The target is a bacterial HicB-like antitoxin domain-containing protein: MKTVDAVADEIRFTTEWGGLIRYVFIPDPFVSEDVGHRVTRDEAISYVRENLERYRSEARAQHGDDSREKIVILARPSGEGGRSRLED

The starting nanobody, numbered sequentially along its chain: QVQLQESGGGLVQAGGSLRLSCAASGRLSDNDYVGWFRQAPGKEREFVATVYLKSGSIVYADFVKGRFTLSRDNAKNMVYLQMNSLKPEDTAVYYCGALLIFKAGGRWRAKWYWGQGTQVTVSS

All structures and binding effects here are computed predictions that experiments would have to confirm.

The first candidate makes the changes R107N/R109W/A110W in the binder's CDR3. R107 grazes target E33, R109 lies against target R76 and S78, and A110 touches target A75 while pairing its backbone with that of R76. The candidate ranks far worse than the start and yields no reliable binding mode. A tryptophan may be too large where the two backbones run so close, although the other changes could contribute.

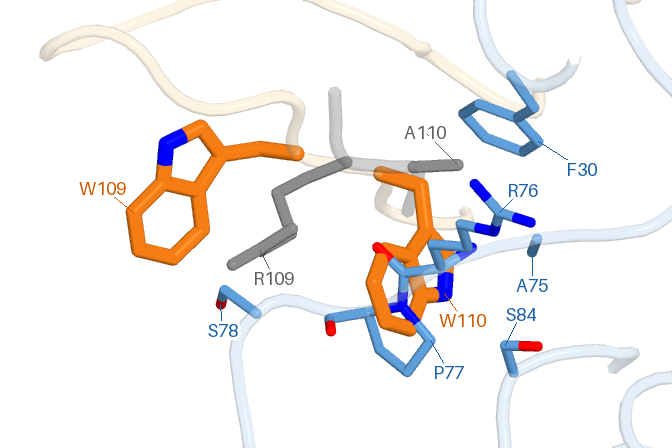
A110W and R109W overlaid on the starting pose near target A75, R76 and S78, with old side chains gray, new ones orange and target residues blue. Dashes in these pictures mark polar contacts in a single prediction; some don't hold up in repeat predictions, and the text doesn't count them.

Y33L/Y52Q/V59F turns to CDR1 and CDR2. Binder Y33 hydrogen-bonds to target E10 and rests against P27 and I73, Y52 also leans on E10, and V59 meets the target's F25 and I71. The modelled interface deteriorates sharply, leaving the binder's placement uncertain. Removing both rings beside E10 while enlarging a hydrophobic contact may disturb too much at once.

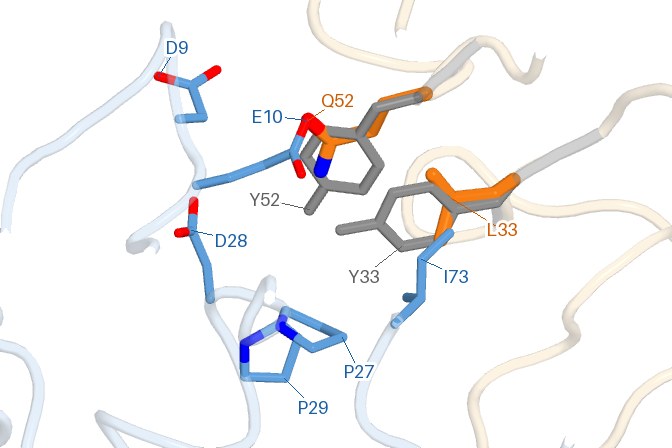
Y33L and Y52Q overlaid on the starting pose, with target E10, P27 and I73.

Y33K/S55H/W108V alters the same tyrosine, along with CDR2's S55, which touches target D9, and CDR3's W108, which covers P29, F30 and E33 on a target helix. This candidate ranks far worse, and no dependable complex emerges. Valine offers much less surface than tryptophan, and lysine would put a charge beside hydrophobic I73, so either could be costly.

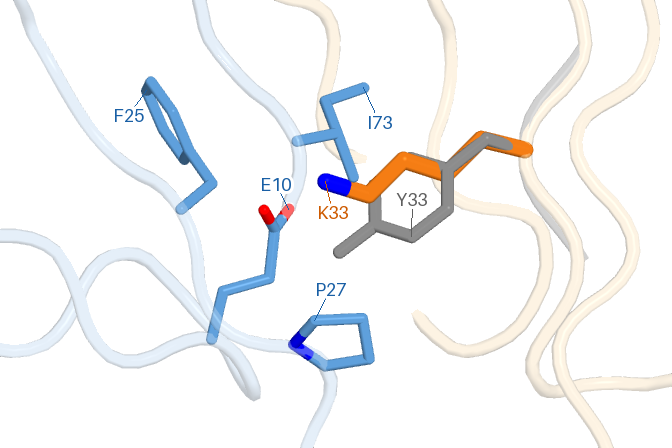
Y33K overlaid on the starting pose, among target E10, F25, P27 and I73.

In L99F/A110S/K111E, all within CDR3, L99 contacts target I73, A110 sits against target A75 and R76, and K111 has no lasting partner. The modelled interface improves, and this becomes the working design. F99 spans both I73 and A75. S110 keeps the backbone pairing and adds a hydrogen bond to the R76 backbone, while E111 hydrogen-bonds to target S78 and forms a salt bridge with R85. Broader hydrophobic cover and better polar pairing plausibly outweigh a few contacts lost at binder Y33 and E44, though no single change can be credited.

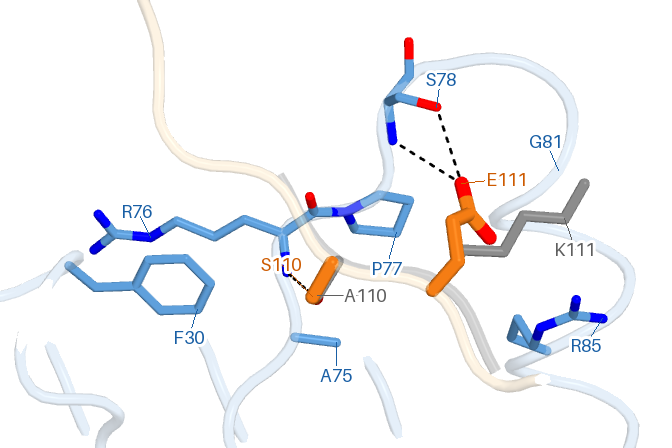
A110S and K111E beside target A75, R76, S78 and R85.

The next candidate is N31Q/Y33H/F99L. In CDR1, N31 touches target P29 and Y33 now contacts E10 and I73, while F99 covers target I73 and A75. It ranks far worse than the working design, with no trustworthy pose. Histidine and leucine together would reduce the hydrophobic surface offered to I73, which may explain the loss.

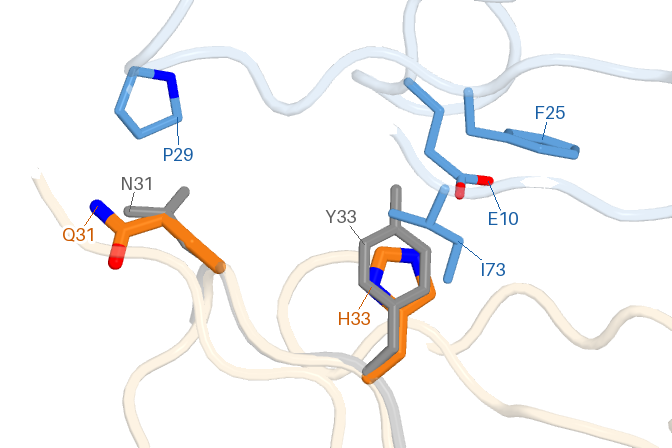
Y33H and N31Q overlaid on the working design's pose, near target E10, P29 and I73.

Y52R/V59D/F99W replaces the tyrosine lying against target D9 and E10, the valine on target I71 and the phenylalanine over I73 and A75. The modelled interface deteriorates badly. R52 touches E10 without a salt bridge, and W99 keeps the phenylalanine's partners. D59, however, loses I71 and only brushes target F25. A carboxylate facing this hydrophobic patch is the likeliest problem, though it is not tested alone.

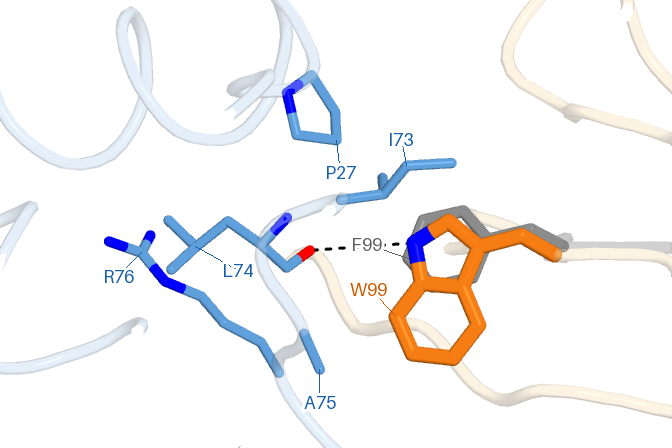
F99W with target P27, I73, L74 and A75.

With Y33R/S110Y/W112E, the residues exchanged are Y33 at target E10 and I73, S110 at the target R76 backbone, and CDR3's W112, which also contacts I73. The result ranks far worse, and the binder finds no convincing position. Charged groups on both sides of I73 probably suit it poorly, and tyrosine may crowd the backbone pairing.

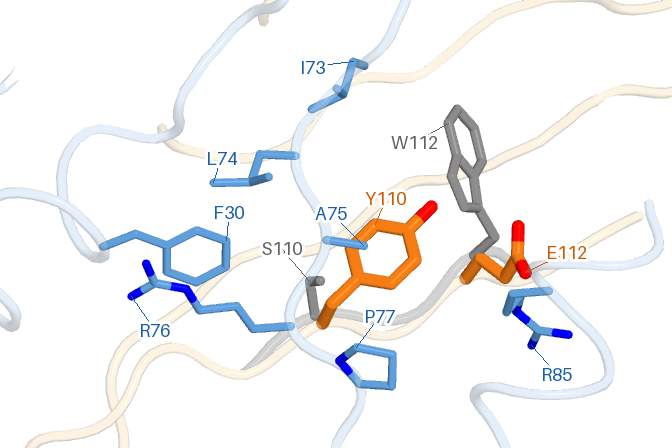
S110Y and W112E overlaid on the working design's pose, near target I73, A75 and R76.

Y33F/S55G/S110D removes hydroxyl groups from binder Y33, which bonds to target E10, from S55, now hydrogen-bonded to the target A8 backbone, and from S110, bonded to that of R76. A steep deterioration of the modelled interface follows, with the pose left in doubt. The combined loss of hydrogen-bond donors may be responsible, and glycine could also loosen CDR2.

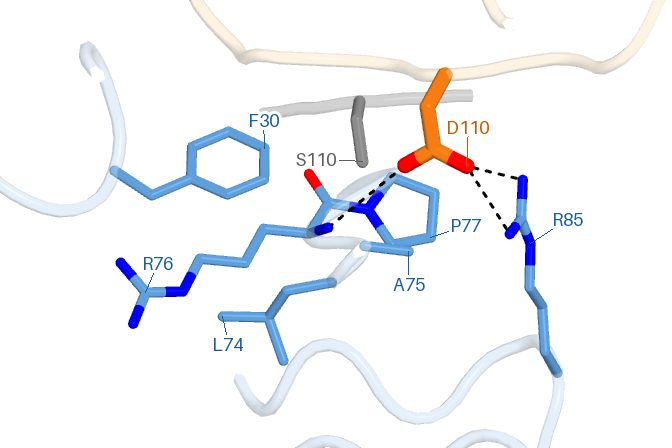
S110D near target F30, A75, R76 and R85.

Y33K/R107H/S110W revisits the binder's contacts with E10 and I73 through Y33, its faint touch on E33 through R107, and its bonds to R76 through S110. It ranks far worse and cannot be placed with confidence. Both Y33K and tryptophan at 110 have appeared in poorly ranked candidates already, which casts suspicion on each without separating them.

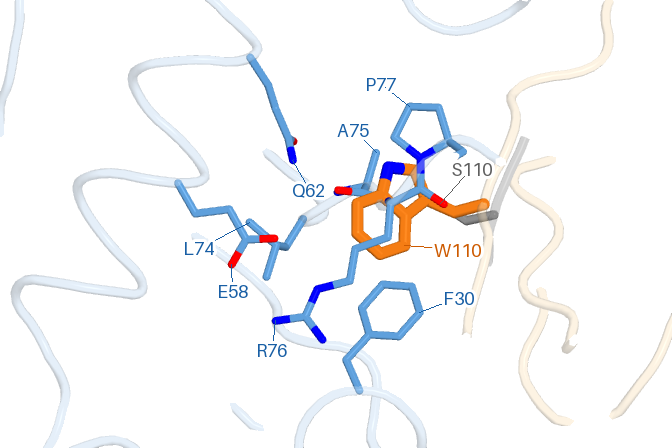
S110W overlaid on the working design's pose, with target F30, A75 and R76.

The changes I101L/S110P/Y113E fall in CDR3, where I101 rests on target P27 and P29, S110 pairs with target R76, and Y113 makes no persistent contact. The modelled interface deteriorates greatly, and no clear binding mode remains. Proline has no backbone amide hydrogen and restricts the chain's shape, so it could well disrupt the pairing with R76.

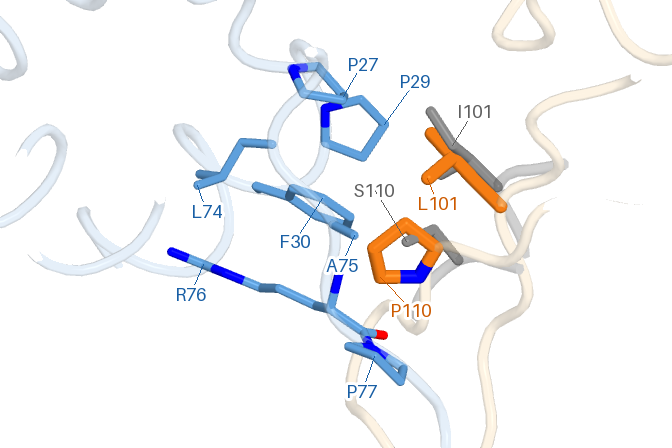
I101L and S110P overlaid on the working design's pose, near target P27, P29 and R76.

Y33V/S55K/E111D acts on all three CDRs. Y33 contacts target E10 and I73, S55 bonds to target A8, and E111 links target S78 and R85. This candidate ranks worse, although it retains a defined pose. V33 keeps I73 but gives up E10, and K55 trades A8 for a salt bridge with target D9. D111 still bonds to S78 but loses R85, perhaps because aspartate is shorter. The new ion pair apparently does not make up for these losses.

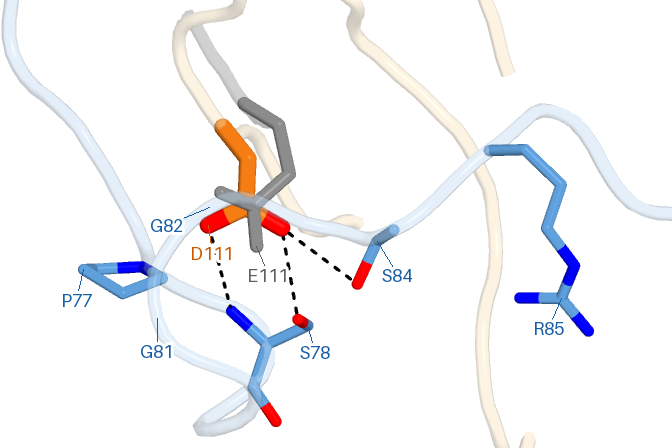
E111D beside target S78 and R85.

F99L/W108Y shrinks the binder side chains covering target I73 and A75, and target P29, F30 and E33, respectively. The modelled interface deteriorates. Y108 keeps the tryptophan's partners, including its backbone hydrogen bond to E33, whereas L99 only skims I73, L74 and A75. Looser packing at 99 is the more visible explanation, but the smaller ring at 108 may also cost something.

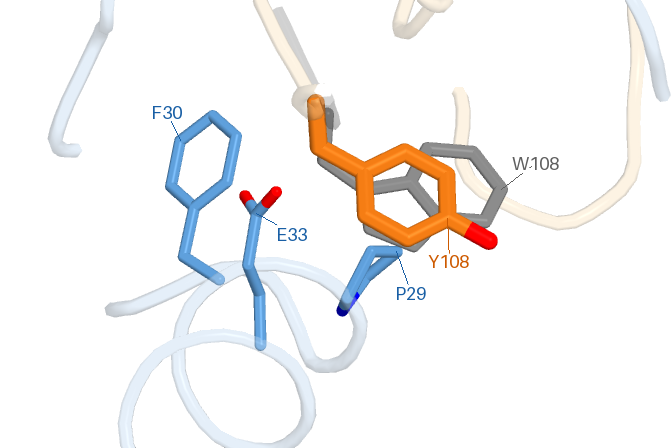
W108Y against target P29, F30 and E33.

In N31Y/F99Y/Y113R, the outgoing residues are N31 beside target P29, F99 over target I73 and A75, and Y113, which has no regular partner. The candidate ranks far worse, with no reliable complex to inspect. A hydroxyl at 99 might be hard to bury against those nonpolar residues, but the cause remains open.

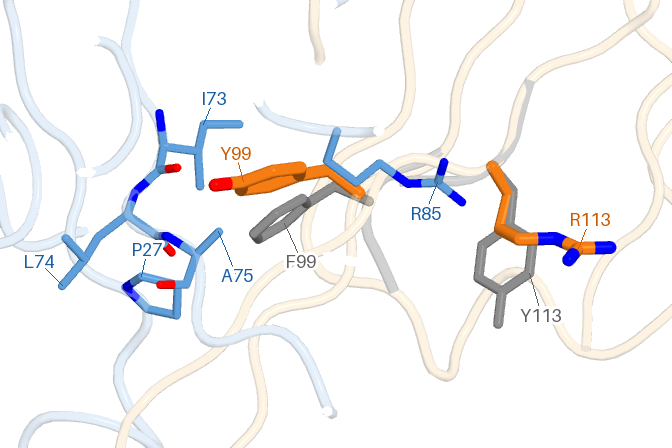
F99Y and Y113R overlaid on the working design's pose, with target I73, A75 and R85.

Y52R/Y113D pairs a change at the tyrosine touching target D9 and E10 with one at the CDR3 tyrosine that lacks a stable contact. It ranks better and is carried forward as the working design. R52 forms salt bridges with target E10 and D28, and binder R107 gains one with E33, although S55 lets go of target A8. D113 still has no steady partner. A positive charge among these acidic residues is the probable benefit, with an indirect effect of D113 also possible. The earlier candidate containing Y52R may therefore have suffered from its other changes.

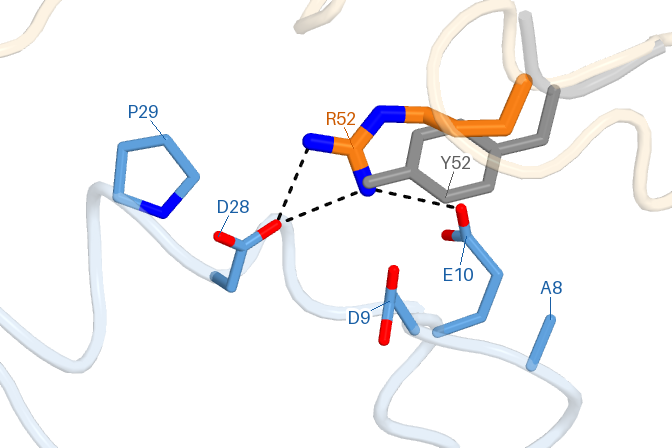
Y52R among target D9, E10 and D28.

R52S/F99L/W108Y takes the new arginine away from target E10 and D28, and again alters F99 over I73 and A75 and W108 on the target helix. Relative to the updated working design, the modelled interface deteriorates sharply. S52 scarcely reaches E10, L99 makes only glancing contacts, and Y108 holds the same partners as tryptophan. The drop is larger than with F99L/W108Y before, which supports a role for the arginine's salt bridges.

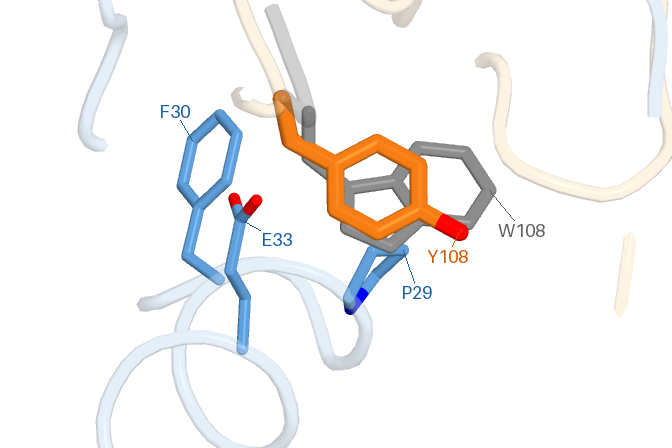
W108Y with target P29, F30 and E33.

F99L/A104S/S110A restores the starting residues at 99, which covers target I73 and A75, and at 110, which bonds to target R76. It also changes CDR3's A104, which has no consistent contact. The candidate ranks far worse. The pose shifts, L99 retains only I73, and S104 brushes target S78 and E87. A110 touches target F30 and A75 and keeps the backbone pairing, but lacks serine's additional hydrogen bond. This suggests that F99 and S110 are useful, at least as a pair.

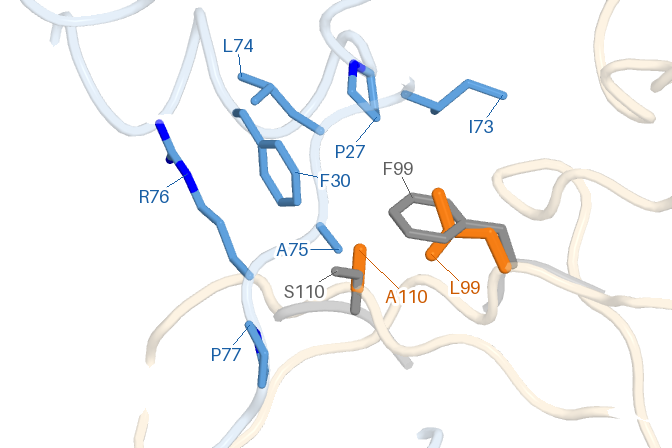
S110A and F99L near target F30, I73, A75 and R76.

S57L/F102D changes two residues with only light contacts, CDR2's S57 near target V7 and A8, and CDR3's F102 near target S78. The modelled interface deteriorates severely, and the pose becomes uncertain. Such marginal contacts do not explain the result, though F102 might help support the shape of its own loop.

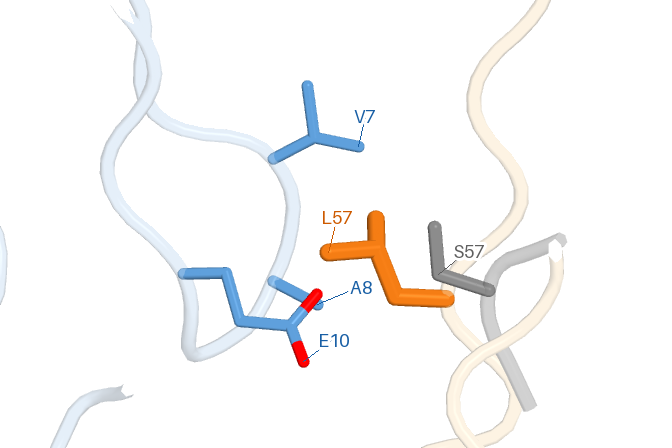
S57L overlaid on the working design's pose, beside target V7, A8 and E10.

Y33I/S57H/R109M replaces Y33 at target E10 and I73, S57 at the edge of target V7 and A8, and R109 against target R76 and S78. The modelled interface improves, and the candidate becomes the working design. In a shifted pose, I33 keeps I73, H57 settles against V7 and A8, and M109 retains S78. Binder S55 gains hydrogen bonds to target D9, and framework E44 gains one to S67, while the salt bridges to D28 disappear. Y33's bond to E10 is evidently dispensable here, perhaps because R52 engages that residue. Better packing at 57 and less positive charge beside R76 may both help, but neither is isolated.

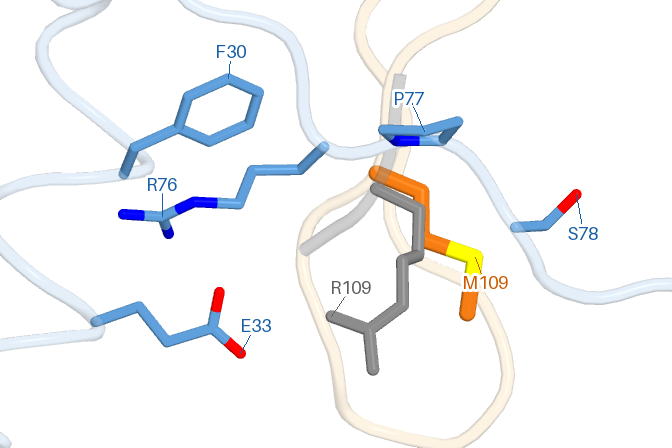
R109M near target R76, P77 and S78.

This design is the best overall, ranking far better than the start with a confidently predicted interface. It carries Y33I/Y52R/S57H/L99F/R109M/A110S/K111E/Y113D: QVQLQESGGGLVQAGGSLRLSCAASGRLSDNDIVGWFRQAPGKEREFVATVRLKSGHIVYADFVKGRFTLSRDNAKNMVYLQMNSLKPEDTAVYYCGAFLIFKAGGRWMSEWDWGQGTQVTVSS

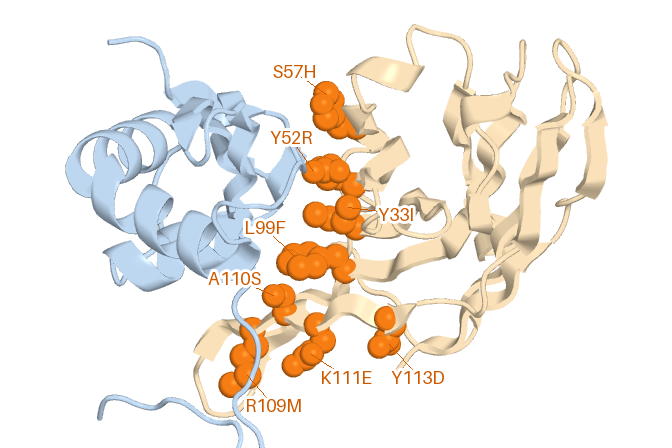
The final complex, with the target pale blue, the binder pale orange and side chains that differ from the start as orange spheres.

The predictions favor a hydrophobic center around target I73 and A75, supplied by binder I33, F99 and W112, with V59 and framework F47 covering nearby I71. Phenylalanine is the best-supported choice at 99. At 33, only isoleucine and valine among the replacements keep a defined pose, hinting that a beta-branched hydrophobic residue suits the site. Binder I101 and the large ring of W108 cover the target's P27 to E33 stretch.

Around that center, the models prefer arginine at 52 for target E10, a small hydrogen-bonding residue at 55 for D9, and histidine at 57 against V7 and A8. Serine at 110 preserves and supplements the backbone pairing with target R76. Glutamate at 111 can reach target S78 and R85, although those contacts are not among the final model's main ones. The predictions argue against charges facing I71 or I73, bulky residues or proline at 110, and a return to leucine at 99. Since every candidate combines several changes, these preferences are inferences about each position.